Nanobody variants against a UBC core domain-containing protein from Cyperoideae

Target sequence: MSAYARRRLKQDFLELEKNPSSRIFGVLRNNDLMIWDVIICGPKDTPWEEGIFQLSLEFSEDYPHAPPIAKFISRMFHPNVFEDGTVCLDILLYNNCWTPAWSSYSLLIAIQSILCDPFIHSAANFEAAKLFDTDRRAYNRRVFEIVELSWNSEDLPFN

Starting nanobody, numbered sequentially along the chain: EVQLVESGGGLVQPGGSLRLSCAASGFSIIGPDIIGWVRRAPGKGEELVARIFVGGSLTSYADSVKGRFTISADISKNTAYLQMNSLRVEDTAVYYCAKRVLGPSGGGKLIEYWGQGTLVTVSS

Backbone model:
Amino acid sequence: MSAYARRRLKQDFLELEKNPSSRIFGVLRNNDLMIWDVIICGPKDTPWEEGIFQLSLEFSEDYPHAPPIAKFISRMFHPNVFEDGTVCLDILLYNNCWTPAWSSYSLLIAIQSILCDPFIHSAANFEAAKLFDTDRRAYNRRVFEIVELSWNSEDLPFN
Amino acid sequence: EVQLVESGGGLVQPGGSLRLSCAASGFSIIGPDIIGWVRRAPGKGEELVARIFVGGSLTSYADSVKGRFTISADISKNTAYLQMNSLRVEDTAVYYCAKRVLGPSGGGKLIEYWGQGTLVTVSS
């Protein structure tokens, strides 16, 4: 049972490693296939482009029949990200939206894509959704702050 | 074993140029780590000067050096560079190359590696 999940996760991690042009990079936390530490670079030609956003994926023994929990470690300001960093997407939240046809690589691509194309009608962060909808310039100023924070560690310099 | 070896420091007049090198071993600079340059002047604290995320082709600079310093990398030599132009007396410092490990893993401690430093002196 856990061997089935681990076999699929090995395949998915190899898929990620074979696609560096995606500008998504990952390592296994403590060599554990069930926990991935990921960097997602922001989509090109968007306010997010210069960001290096850290995210974790936590898998269960039911993978690939259950989705992982996806959580940004970097501070975020985005309509589809909760204040604790948890990614709020239909495929992650609703039982009937996830299928084993999703790979973790394709999920990460989808997360990268929503950075610049949020779903404001299912917002996890109402302030971000309101600014995106009503004051895009103010929204982009907040995104530029988040991009700068993605480079900074509170443990500078190289703390 | 991770090692960073800096070179290229020296004495230069104001307005001059130097190129610092940071030769890396024990890891690939195209990996998910950030390589940076930090300087420490006598009697002053540390200042993060420049950073590069080689895998994503992204760079970041301190305001004090923007437009004068350029960080780059040569993947084939596994080496990062800091090109320092239009040098000023206040750029005098020991320059350290450093690596920051991806994310807070292993119980919340960051593992960072430092070179031994290379001295840059800017004086007339």

Whether each mutation raised or lowered binding was predicted by computation, as were the structures, and nothing was measured.

Variant 1. L110P, in the binder's CDR3, left computed binding about the same as in the starting design. The leucine had rested against target N159, whereas proline found no steady partner, and binder R100 picked up target P157. The N159 contact appeared dispensable, and the starting design was retained.

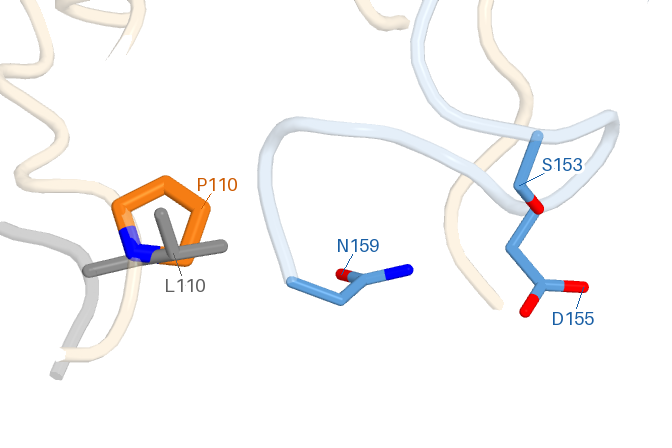
L110P beside target S153, D155 and N159, with the old side chain in gray, the new one in orange and target residues in blue. In every panel, a dashed line is a polar contact in that particular model; some don't hold up in repeat predictions, and the text doesn't count them.

Variant 2. E112D, also in CDR3, scored about level with the starting design and was not kept. The shorter acid still lay against target F158, so that contact seemed to tolerate either length. A salt bridge appeared between binder R51 and target E148 without bringing a net gain.

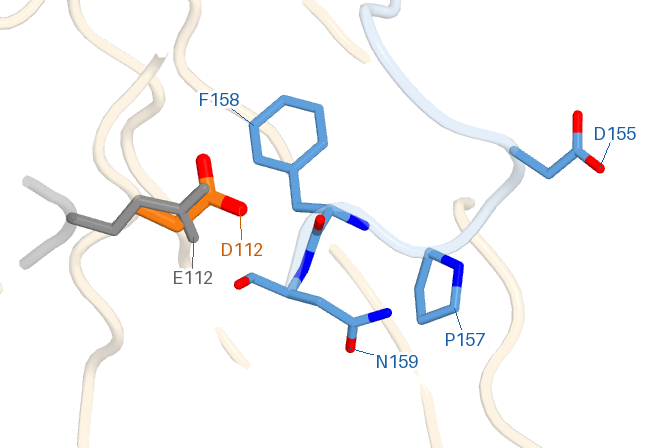
E112D with target D155, P157, F158 and N159.

Variant 3. With G106Q in CDR3, computed binding was essentially unchanged. Glycine had only grazed target N30, and the added glutamine side chain made no lasting contact. Binder P32 settled against target V27, but the starting design stayed in place.

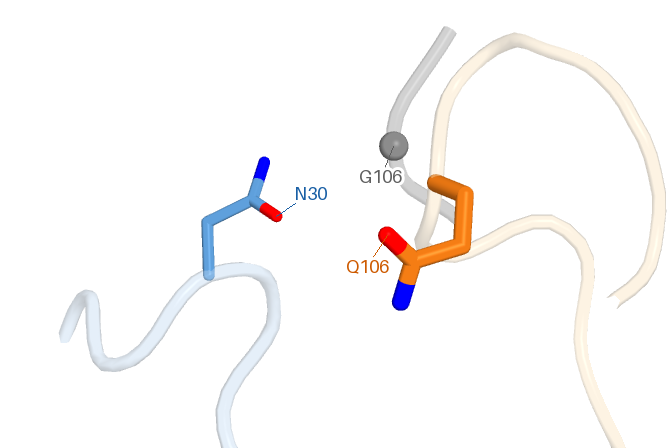
G106Q near target N30.

Variant 4. L58V, in CDR2, scored above the starting design and became the best design so far. Valine met the same target residues as leucine, E50 and W151, while binder R51 gained a salt bridge to target E148. The shorter side chain may have fitted better beside the tryptophan. The bridge alone was a doubtful explanation, having also appeared in variant 2.

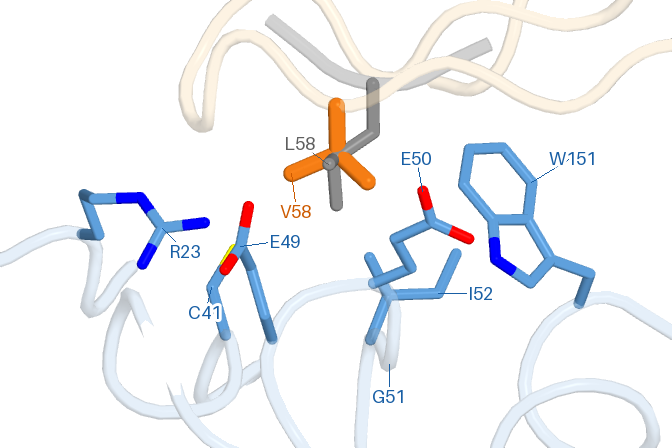
L58V among target residues including C41, E50, I52 and W151.

Variant 5. Computed binding went up with P32F in CDR1, which was carried forward. Proline had only skimmed target F25, V27 and I39, while phenylalanine lay against all three as well as G26, D37 and V38. The large ring probably helped by covering this mostly nonpolar strand surface. The pose also shifted: binder V58 gained target C41 and I52, binder L48 and R51 lost target F158, and R51 lost its hydrogen bond to the backbone of target W151.

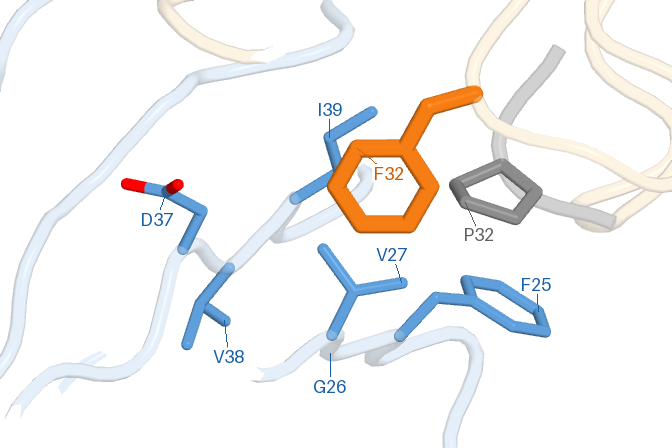
P32F with target F25, G26, V27, D37, V38 and I39.

Variant 6. The CDR2 mutation F53Y was expected to give a weaker binder than the best design so far, and was dropped. Both rings contacted target F25, I39, C41, I52 and W151, but the backbone of binder G103 lost its hydrogen bond to target Q54. Tyrosine's hydroxyl was probably costly to bury in such a hydrophobic patch.

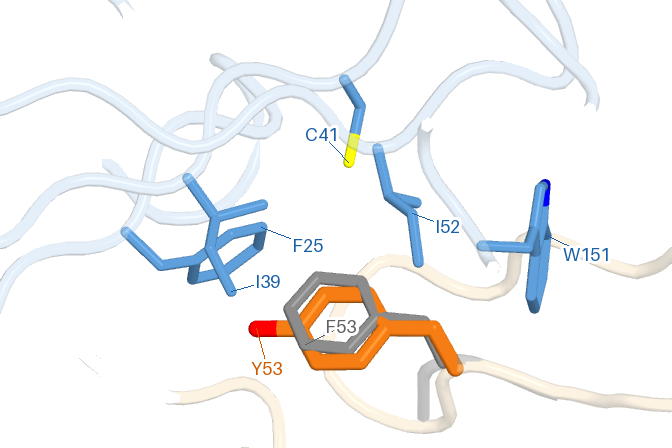
F53Y with target F25, I39, C41, I52 and W151.

Variant 7. G103Q, in CDR3, scored above the best design so far and replaced it. Glycine's backbone hydrogen bond to target Q54 gave way to a marginal contact between glutamine and the same residue. The contacts did not explain the gain.

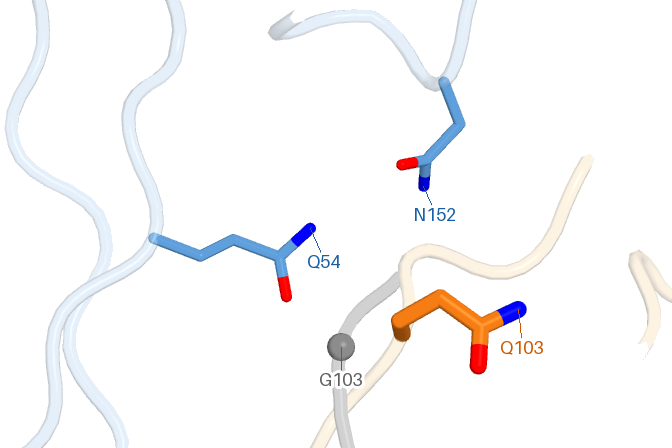
G103Q with target Q54 and N152.

Variant 8. P104L and S105G were made together in CDR3, and computed binding went up. Proline had scarcely reached target D37 and Q54, whereas leucine sat against both and against target I39. Serine had lacked a steady partner, and glycine brushed target R29, D37, Q54 and I73. Binder F32 lost target G26. Fuller nonpolar contact or a more flexible loop could have helped, but the two mutations were not separated, and both were kept.

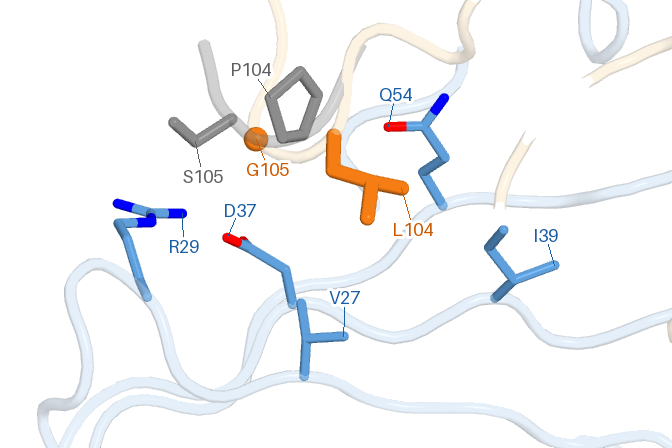
P104L and S105G with target V27, R29, D37, I39 and Q54.

Variant 9. Combining G55N in CDR2 with Q103G and L110P in CDR3 gave what was expected to be a stronger binder, and all three were carried forward. Asparagine turned a glancing contact with target F25 into a firm one. The restored glycine lost the faint contact with target Q54, proline came just within reach of target S153, and binder E112 gained target P157. Better coverage of F25 was a plausible contributor, though no single mutation could be credited.

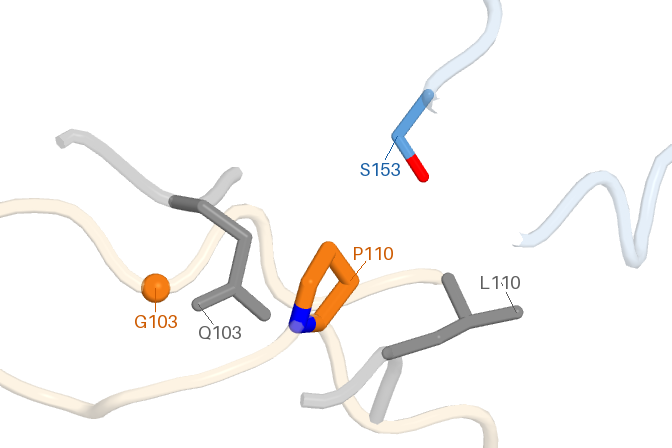
L110P and Q103G with target S153, the old binder laid onto the new pose.

Variant 10. The CDR3 pair G103Q and E112T scored about the same as the best design so far and was set aside. Glutamine again grazed target Q54. Threonine gave up the glutamate's contact with target P157 and only brushed target F158, while binder W114 took over at P157. The two mutations may each have been neutral here, or may have offset one another.

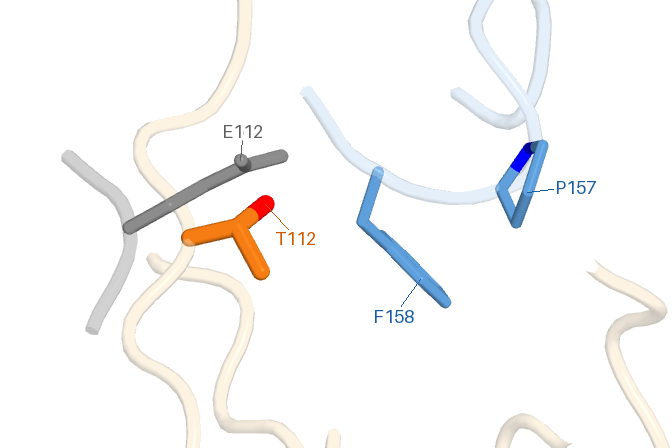
E112T with target P157 and F158.

Variant 11. With R51P and N55K in CDR2 and K109N in CDR3, computed binding went down sharply, and none was kept. Proline still touched target W151 but lost arginine's salt bridge to target E148 and hydrogen bond to target N152. K109N removed the salt bridge to target D155, while binder K55 stayed against target F25. Binder E112 traded target P157 for a hydrogen bond to target S153, close to the like charge of D155. Binder A98 and L104 lost target F158 and Q54, respectively. Lost charge pairing was a likely cause, though each mutation's share was unknown.

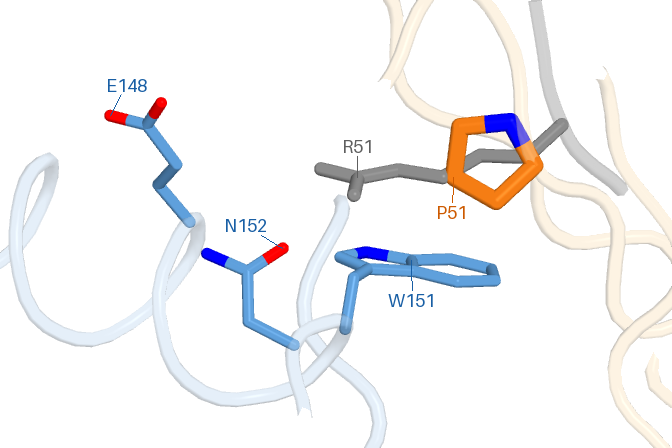
R51P with target E148, W151 and N152.

Variant 12. V101T, in CDR3, scored above the best design so far and was adopted. Neither valine nor threonine made steady contact with the target, but the neighbouring binder residue L102 gained target I39. The more polar side chain may have acted indirectly, through the shape or solvation of the loop.

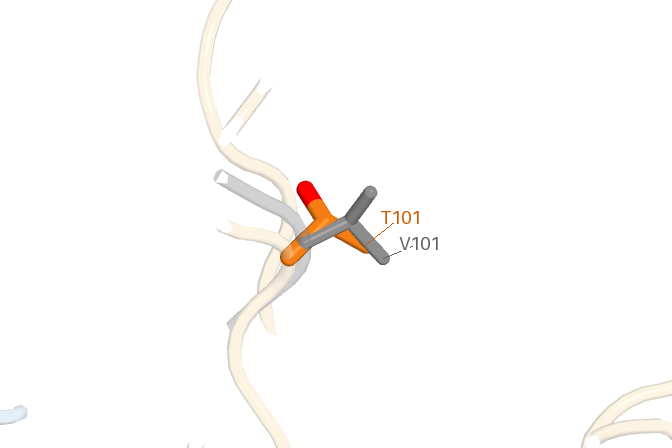
V101T, with no target residue close enough to be drawn.

Variant 13. The CDR3 mutation R100L was expected to make a far weaker binder and was discarded. Arginine had hydrogen-bonded to the backbone of target W151 and lain along target N152, S153 and F158. Leucine, shorter and unable to make that bond, met only target L156. The disruption seemed to spread, as binder I34, G105 and E112 lost target F158, N30 and L156, respectively. New contacts from binder L48 and L102 did not compensate.

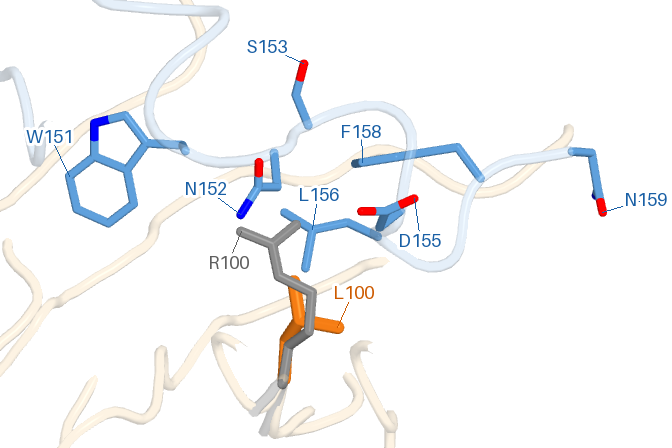
R100L among target residues including W151, N152, S153, L156 and F158.

Variant 14. F32I, in CDR1, scored below the best design so far, so phenylalanine stayed. Isoleucine kept target I39 but lost target F25 and G26, and binder R100 drew away from target N152 and S153. Together with the earlier proline, this suggested that the position needed the reach of a broad ring as well as nonpolar character.

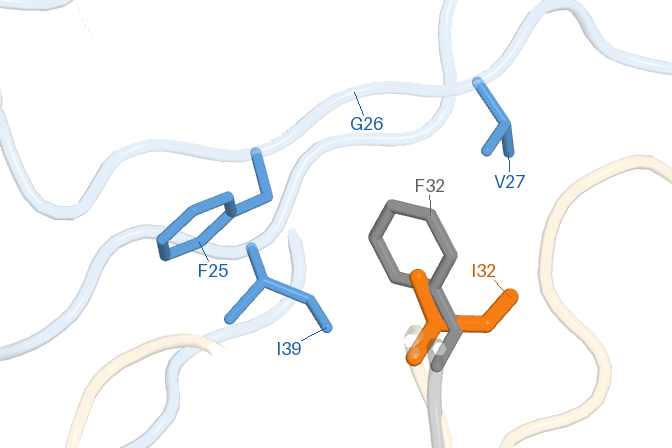
F32I with target F25, G26, V27 and I39.

Variant 15. R51T, in CDR2, sent computed binding down steeply and was not kept. Arginine had formed a salt bridge with target E148 and leaned against target W151. The threonine variant could not be placed reliably on the target, so its contacts were unknown. A short, neutral side chain presumably could not replace the arginine, in keeping with variant 11.

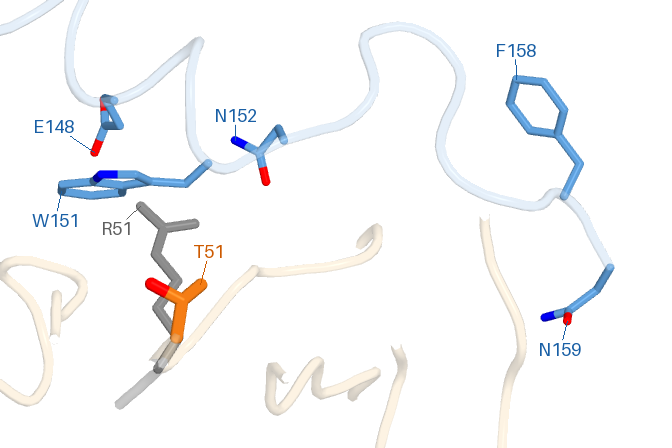
R51T with target E148, W151, N152, F158 and N159.

The best design overall was variant 12, which carried P32F, G55N, L58V, V101T, P104L, S105G and L110P. It scored far above the starting design, and its interface was predicted with confidence.

Final sequence: EVQLVESGGGLVQPGGSLRLSCAASGFSIIGFDIIGWVRRAPGKGEELVARIFVNGSVTSYADSVKGRFTISADISKNTAYLQMNSLRVEDTAVYYCAKRTLGLGGGGKPIEYWGQGTLVTVSS

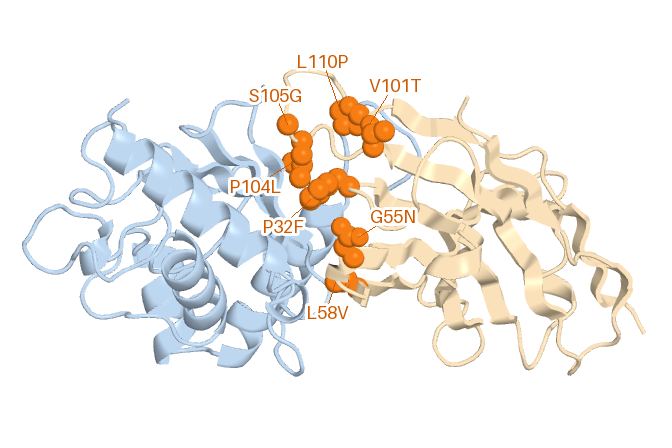
The final complex, with the target in pale blue, the binder in pale orange and side chains that differ from the start as orange spheres.

The predictions favored nonpolar coverage of the target's strand residues F25, I39, C41 and I52 and its helical W151. Binder F53 sat at the centre of this patch, with a large aromatic ring at 32 and a compact valine at 58 on either side. Leucine at 104 and glycine at 105 extended the interface toward target D37, Q54 and N30, although they, like binder N55 and P110, were favored only in combinations.

At the target's C-terminal end, the predictions favored long, positively charged side chains: binder R51 paired with target E148, and binder R100 bonded to the backbone of target W151 while resting against F158. Binder K109 paired with target D155, but was never tested alone. Positions 106 and 112 of the binder appeared more tolerant. The changes to avoid were a hydroxyl on the ring at 53, a smaller side chain at 32 and, above all, a short, uncharged replacement for either arginine.